# Design review: a nanobody against a bacterial HicB family protein

Target, the HicB family protein: MITMRYGKYIASVEFDQQAGILYGEVTNLNDVVTFQGRSVSELEQALKESIESYLNACARFGKEPERPYTGVFQVRIRPEVHRWAVMAAQSEGKSLNKWVSEKLEEALKGEHRIANDQPVR

Starting nanobody, numbered sequentially along the chain: QVQLVESGGGLVQAEGSLRLSCLVSGDISLIGVMGWYRQAPGKQREFVARIGLKDRLLYADSVRGRFTISKDNSKKTLYLQMGSLQPEDTAVYYCRLYRSESYWGQGTQVTVSS

The two are predicted to dock like this:
């Protein structure tokens, strides 16, 4: 799997052998942004142009463009819950960040049965 | 020339099931974002489900848990397995492929009676 980046947008690229072209799609949005090219240079330009086209379409139709999911966000919780989470993470030998991340993934497994593709090896 | 042809629609009773198929033809692999959309009479076409690279899936909230999108690359066919169907699922269902341009099928009618 080849990955590419334009700003905060992350894309994956695959070879379409039957069409003889490289295909890409932005993966950290729910909205669809795709692109194609026959070289790395063409792919870089196509990715840029597809994102710009997406943003222009959003503006034209009065839609708020989706912000890319970076994996970074802030949460406000009760101070006592914060303290308990720190203690729980420490008892498991983990950072608070890692502990919270794992609990979120665990909570989402039942809600997201097939979206979770496990990279093995 | 790329063409998409839907099939498998029909009349079904509430709580029933249907499986829609979308055959993709032309000089193109079944790589890309593919999805199902539907349009009920007098309403705008709405998103149902899509599948992208590495089987990245997204479902509309109204169908999550009842519908399953899948594809078979060797048959160049996209599927929508629809279960627990309700009258509000009545619509023309369209297959879509996103590549450098967007391709649409002509649609297949699904009618769910109470």
């Amino acid at each position: 799997m080849i990955t590419m980046r334009y700003g905060k947008y992350i894309a994956s690229v695959e070879f379409d052998q039957q069409a003889g072209i490289l295909y890409g799609e932005v993966t950290n949005l729910n909205d669809v942004v795709t692109f194609q090219g026959r070289s790395v240079s063409e792919l870089e330009q196509a990715l840029k142009e597809s994102i710009e086209s997406y943003l222009n379409a959003c503006a034209r139709f009065g839609k708020e463009p989706e912000r890319p999911y970076t994996g970074v966000f802030q949460v406000r919780i009760r101070p006592e819950v914060h303290r308990w989470a720190v203690m729980a993470a420490q008892s498991e030998g983990k950072s608070l960040n890692k502990w919270v991340s794992e609990k979120l993934e665990e909570a989402l497994k039942g809600e997201h049965r097939i979206a979770n593709d496990q990279p093995v090896r | 020339q790329v063409q998409l042809v839907e099939s498998g629609g029909g009349l079904v009773q509430a709580e029933g099931s249907l499986r829609l198929s979308c055959l993709v033809s032309g000089d193109i692999s079944l790589i890309g974002v593919m999805g199902w959309y539907r349009q009920a009479p007098g309403k705008q076409r709405e998103f149902v489900a899509r599948i992208g690279l590495k089987d990245r899936l997204l479902y509309a909230d109204s169908v999550r848990g009842r519908f399953t999108i899948s594809k078979d690359n060797s048959k160049k066919t996209l599927y929508l397995q629809m279960g627990s169907l309700q009258p509000e699922d009545t619509a023309v269902y369209y297959c879509r492929l996103y590549r450098s341009e967007s391709y649409w099928g002509q649609g297949t009618q699904v009618t769910v009676s109470s």

All structures and binding outcomes here were predicted by computation, and none was measured in an assay.

## CDR1 and CDR2 around the target's strands

My guess from the modeling was that Gly32Asn, in the binder's CDR1, weakened binding. The glycine had only grazed the target's Tyr23 and Glu25, whereas the asparagine hydrogen-bonded to Glu14 and rested against Tyr23. However, the binder shifted: its Ile31 left the target's Asp16 and Tyr23, and its Val33 lost a backbone hydrogen bond to Tyr23. Making room for a side chain apparently cost more than the new contacts returned, and the starting design remained the running best.

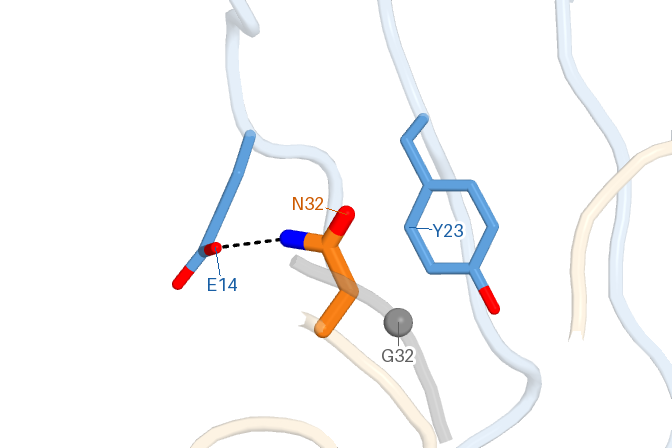
Gly32Asn near the target's Glu14 and Tyr23, with the old side chain in gray, the new one in orange and target residues in blue, as in all close-ups. Here and below, any dashes link polar atoms that lie close in one sampled model; the description keeps to bonds found in a majority of the models.

Modeling suggested that, upon Leu57Ser in CDR2, the binder lost affinity for the target. The leucine had made no lasting contact. In a shifted pose, the serine's backbone hydrogen-bonded to the target's His112, and the binder's Arg50 gained a salt bridge with Asp117. Both partners lay near the target's C-terminus, away from the main site. These gains did not explain the decline, although the leucine may have helped hold the loop's shape.

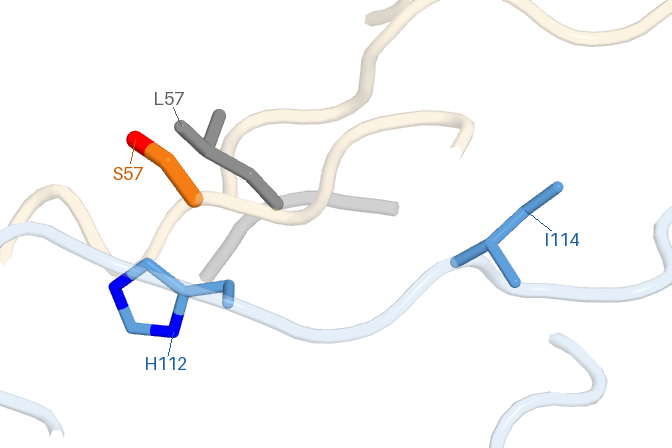
Leu57Ser with the target's His112 and Ile114.

With Val33Ile in CDR1, the predicted binder may well have held the target much as before. Like the valine, the isoleucine made a backbone hydrogen bond to the target's Tyr23 and lay against Glu25 and Val32. The site seemed to have room for a slightly larger branched side chain without rewarding it, so the valine stayed.

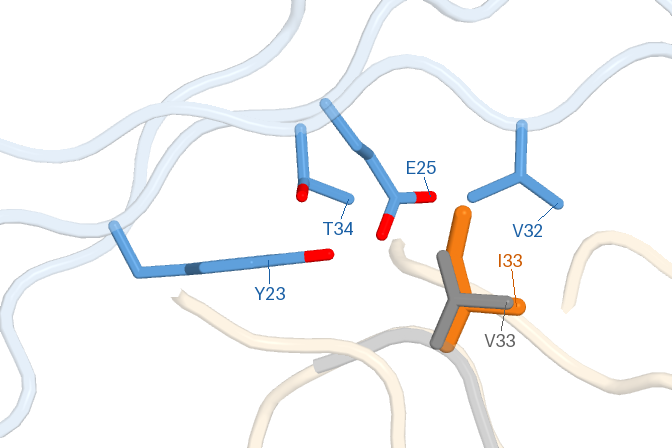
Val33Ile with the target's Tyr23, Glu25, Val32 and Thr34.

## CDR3 and CDR1 near the target's Asp16

With Arg99Asn in CDR3, the modeled binder plausibly bound far worse. The arginine had formed a salt bridge with the target's Asp16, lain against Tyr23 and hydrogen-bonded to Gln36, while its backbone bonded to Thr34. The mutant could not be placed reliably on the target. Asparagine can make hydrogen bonds, but it is short and neutral, and probably could not span the same site.

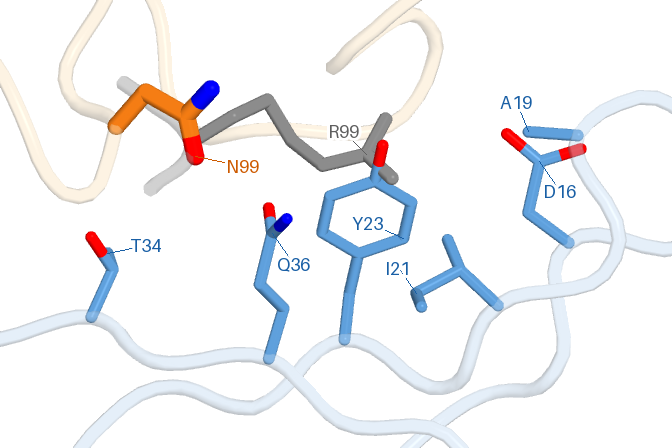
Arg99Asn with the target's Asp16, Ala19, Ile21, Tyr23, Thr34 and Gln36.

Mutant Gly26Glu, in CDR1, showed greatly diminished predicted binding. The glycine had no persistent contact with the target and the mutant gave no dependable pose, so contacts offered no explanation. Glycine can adopt backbone angles that are unfavorable for other residues, which the start of this loop may have needed. An extra negative charge facing an acidic site could also have hurt.

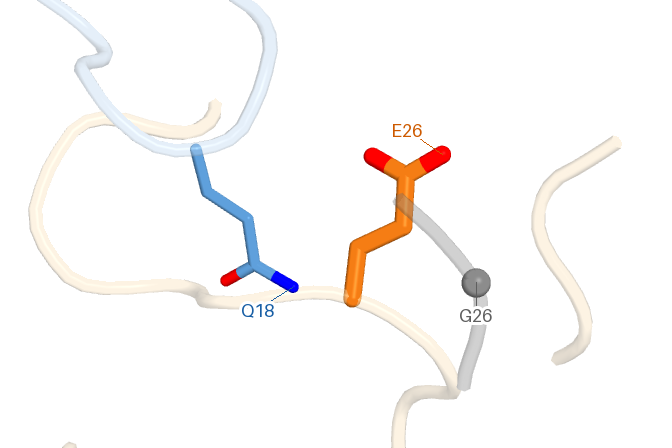
Gly26Glu laid onto the earlier design's pose, with the target's Gln18.

My reading of the prediction was that Arg99Leu, in CDR3, weakened binding severely. Leucine kept some hydrocarbon that might have covered the target's Tyr23, but it could neither pair with Asp16 nor donate a side-chain hydrogen bond to Gln36. No convincing complex emerged. With both a polar and a nonpolar replacement faring badly, the likeliest requirement here was arginine's combination of reach and positive charge.

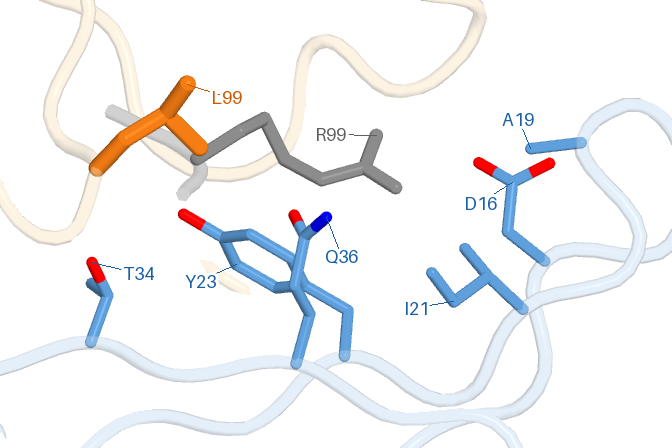
Arg99Leu with the target's Asp16, Ala19, Ile21, Tyr23, Thr34 and Gln36.

Modeling suggested that Ile28Pro, in CDR1, cost the binder much of its affinity. The isoleucine had only brushed the target's Asp16, Gln18 and Ala19, yet the mutant's placement became uncertain. Proline restricts the backbone and removes its amide hydrogen. This change, or the loss of isoleucine's bulk, may have distorted the loop just before the binder's Ser29, which hydrogen-bonded to the target's Asp16.

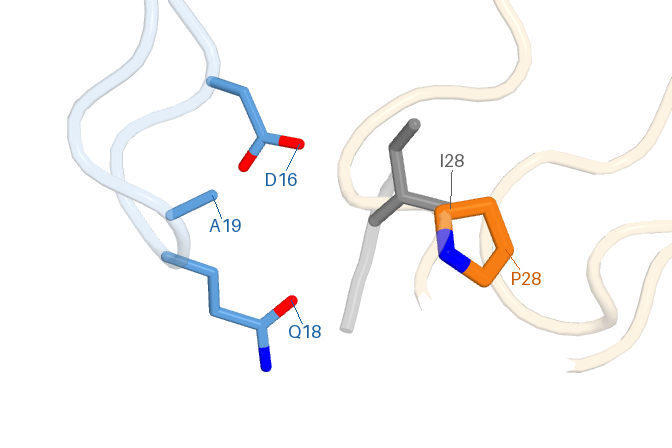
Ile28Pro with the target's Asp16, Gln18 and Ala19.

## CDR2 at the target's Glu25

With Gly52His in CDR2, the binder was predicted to hold the target less avidly. The glycine had scarcely met the target's Glu25, while the histidine pressed against it and made a hydrogen bond. The pose moved, and the binder's Tyr98 gained a backbone hydrogen bond to the target's Tyr23. In exchange, the binder lost the backbone bond from Ser29 to Asp16, the contact of Leu53 with Ser12, and the bond from Arg56 to the Thr27 backbone. As at binder position 32, replacing a glycine seemed to buy a local contact at the expense of the wider fit.

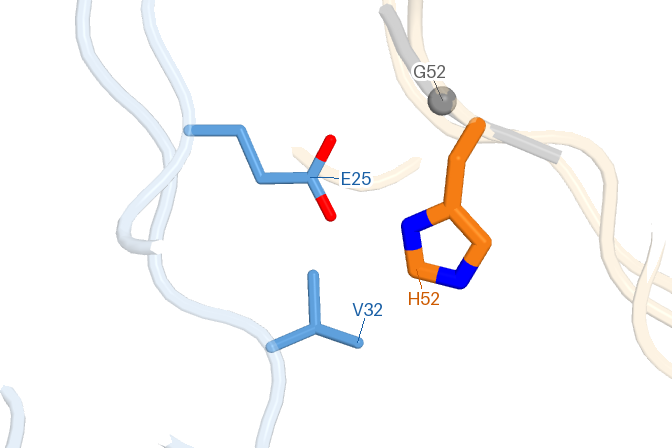
Gly52His with the target's Glu25 and Val32.

## CDR1 beside the target's short helix

With Asp27Leu in CDR1, the modeled binder plausibly bound better. Both the old and the new residue only skimmed the target's Gln18 and Ala19, so the difference seemed to lie in how the loop settled. In the shifted pose, the binder's Ser29 gained a hydrogen bond to the target's Gln17 backbone and contact with Gln18, and the binder's Leu30 reached Glu14. The binder's Ile31 came away from Asp16 and Tyr23, and its Val33 from Val32. Removing a negative charge may have eased the loop's approach to the acidic Glu14 and Asp16. This mutant became the running best, and Leu27 was carried forward.

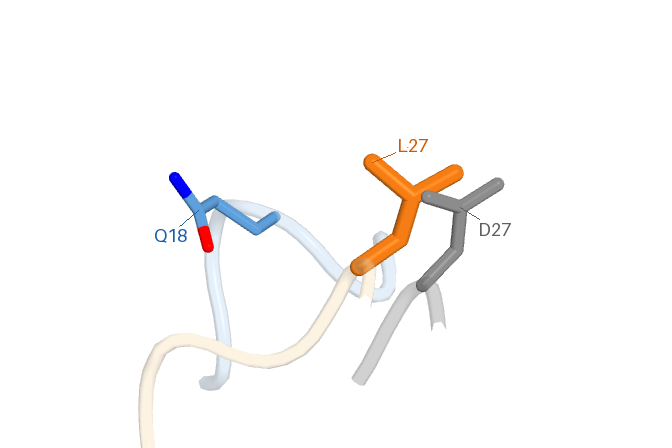
Asp27Leu with the target's Gln18.

## The CDR2 side of the interface

Mutant Lys54Gly, in CDR2, had sharply reduced predicted binding. In the running best, the lysine lay against the target's Met1 and formed a salt bridge with Glu14. Glycine offered neither interaction, and no trustworthy pose was found. The loss of a positive charge beside an acidic strand was a reasonable explanation, although added loop flexibility could have contributed.

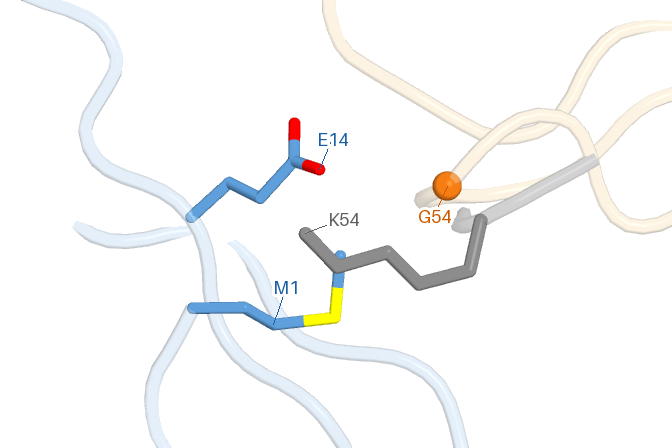
Lys54Gly with the target's Met1 and Glu14.

My guess from the modeling was that Leu58Glu, also in CDR2, weakened binding greatly. The leucine had rested on the target's Asn30, and the glutamate mutant found no well-defined position. A carboxylate is costly to shield from water without a positive partner, and it may have been poorly suited to this contact on an already acidic target.

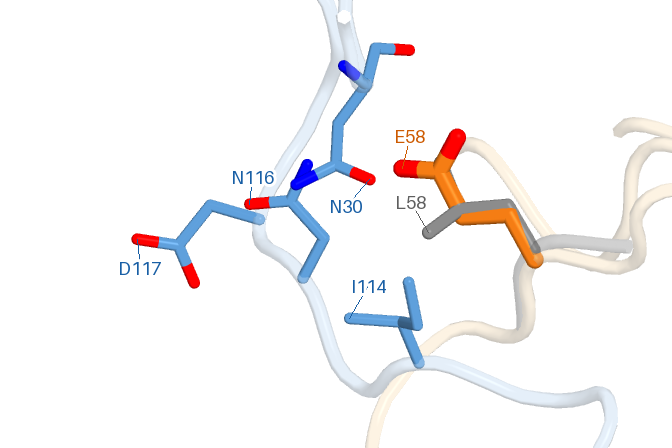
Leu58Glu laid onto the earlier design's pose, with the target's Asn30, Ile114, Asn116 and Asp117.

## CDR1 and the base of CDR3

Modeling suggested that, upon Leu30Ile in CDR1, the binder roughly retained its affinity. The isoleucine covered the target's Glu14, Asp16 and Tyr23 as the leucine had, though without the backbone hydrogen bond to Asp16. A salt bridge between the binder's Arg64 and the target's Glu111 also disappeared. Covering this patch with a hydrophobic side chain appeared to matter more than the exact branching. The running best kept Leu30.

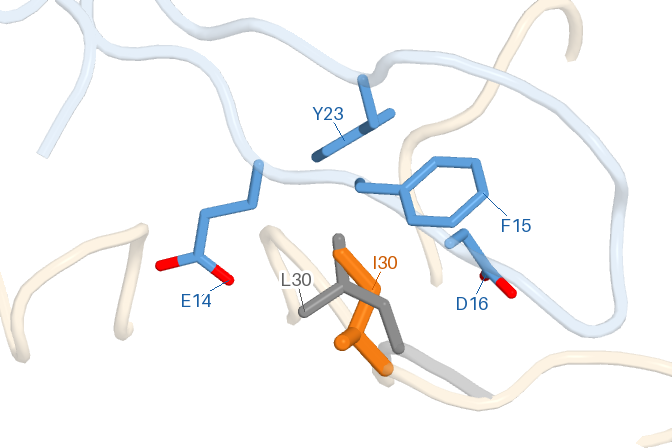
Leu30Ile with the target's Glu14, Phe15, Asp16 and Tyr23.

With Arg96Gly, at the base of CDR3, the predicted binder may well have gripped the target far less avidly. The arginine had made only glancing contact with the target's terminal Arg121, too little to explain why the mutant could not be docked with any certainty. Glycine may have loosened the support for the loop carrying the binder's Tyr98 and Arg99. The change also removed a positive charge, and this mutant could not separate the two effects.

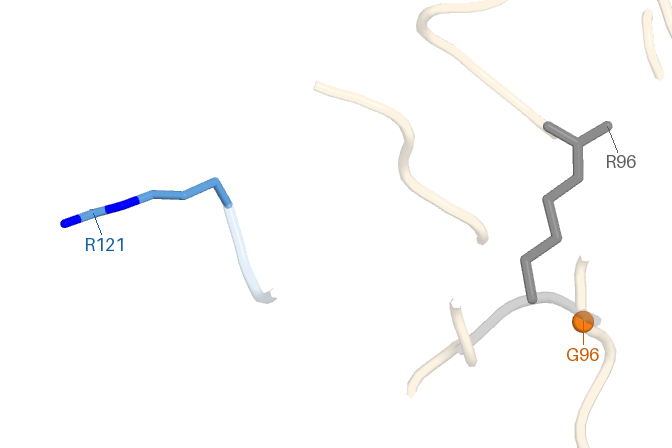
Arg96Gly with the target's Arg121.

With Ser29Tyr in CDR1, the modeled binder plausibly bound much worse. The serine had hydrogen-bonded to the target's Asp16 through both backbone and side chain, bonded to the backbones of Gln17 and Gln18, and nestled against Gln18. The mutant yielded no credible arrangement. Tyrosine also has a hydroxyl, but carries it at the far end of a bulky ring, which probably could not fit where the target's strand turns into its short helix.

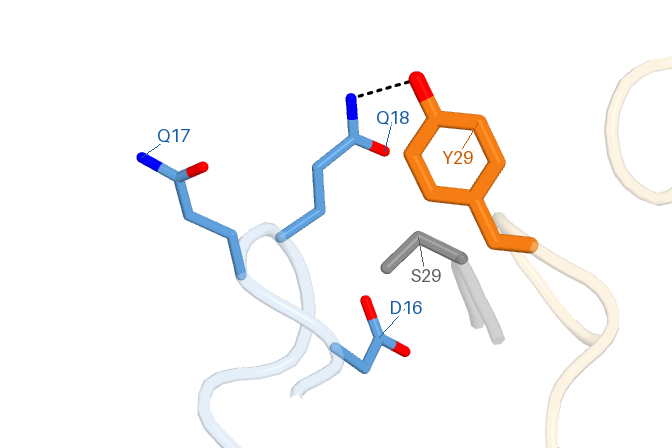
Ser29Tyr with the target's Asp16, Gln17 and Gln18.

Mutant Met34Ala, at the end of CDR1, showed enhanced predicted binding. Neither residue kept any regular contact with the target, and the binder's Arg64 lost its salt bridge with the target's Glu111, so the contacts did not account for the gain. This position usually points into a nanobody's core beneath CDR1, where a smaller side chain might have let the loop sit more favorably. The mutant became the running best, carrying Asp27Leu + Met34Ala.

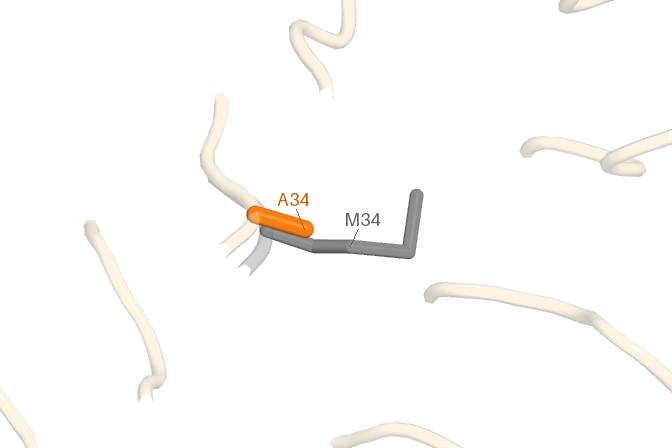
Met34Ala, with no target residue close enough to be drawn.

My reading of the prediction was that Ile28Lys, in CDR1, weakened binding. Where the isoleucine had lightly touched the target's Asp16, Gln18 and Ala19, the lysine leaned on Gln18. The pose shifted, bringing the binder's Ile31 onto Glu14, Asp16 and Tyr23. However, the binder's Leu27 lost a backbone-to-backbone hydrogen bond with Ala19, and its Ser29 lost its backbone bond to Asp16 and its bond to the Gln17 backbone. Taken with the proline mutant, this suggested that Ile28 helped shape the loop, and that positive charge was not welcome everywhere.

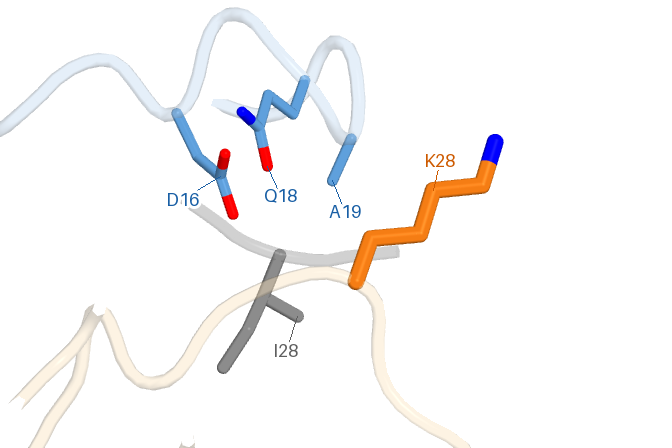
Ile28Lys with the target's Asp16, Gln18 and Ala19.

## CDR2 near the target's C-terminus

Modeling suggested that, upon Tyr59Leu in CDR2, the binder's affinity stayed about the same. The tyrosine had no consistent contact, while the leucine's backbone hydrogen-bonded to the backbone of the target's Ala115. As with Leu57Ser, a new bond to the target's C-terminal stretch brought no evident benefit, and the change was not carried forward.

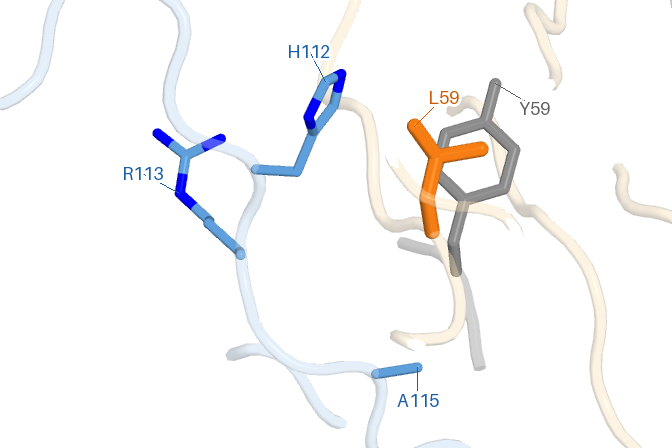
Tyr59Leu with the target's His112, Arg113 and Ala115.

## The overall best design

The best design was Asp27Leu + Met34Ala. It was predicted to bind far better than the starting nanobody, although confidence in its modeled interface was only moderate.

Its sequence: QVQLVESGGGLVQAEGSLRLSCLVSGLISLIGVAGWYRQAPGKQREFVARIGLKDRLLYADSVRGRFTISKDNSKKTLYLQMGSLQPEDTAVYYCRLYRSESYWGQGTQVTVSS

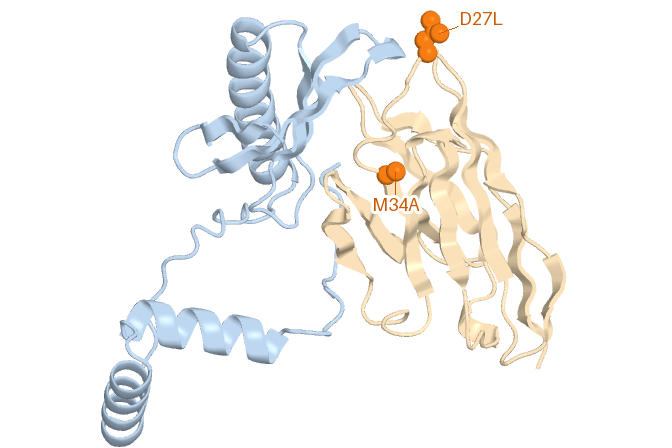
The whole final complex, with the target in pale blue, the binder in pale orange and the side chains that differ from the start as orange spheres.

## What this target wants from a binder

The predictions favored a binder that covered the target's strands around Glu14, Asp16, Tyr23 and Glu25 and met their acidic side chains with well-placed positive ones. In the best design, the binder's Arg99 paired with Asp16 and lay against Tyr23, and its Arg56 paired with Glu25 and bonded to the Thr27 and Leu29 backbones. Its Arg50 bonded to the Asn30 backbone, and its Lys54 rested on Met1, having also paired with Glu14 in an earlier design. Of these, only Arg99 and Lys54 were varied, and neither tolerated the replacements tried.

In CDR1, the predictions favored a small hydrogen-bonding serine at binder position 29, leucine or isoleucine at 30, and valine or isoleucine at 33. The binder's Leu53 and Tyr98, both untested, added packing and backbone hydrogen bonds along the target's strands. Leucine at binder position 27 and alanine at 34 were preferred, apparently for indirect reasons.

The changes to avoid, by these predictions, were acidic side chains at binder positions 26, 27 and 58, bulk at 29, and side chains in place of Gly32 and Gly52. The binder's Ile28, Leu57 and Arg96 were also best left alone, despite touching the target little or not at all. New hydrogen bonds did not pay when they disturbed the existing fit or reached only the target's C-terminal stretch.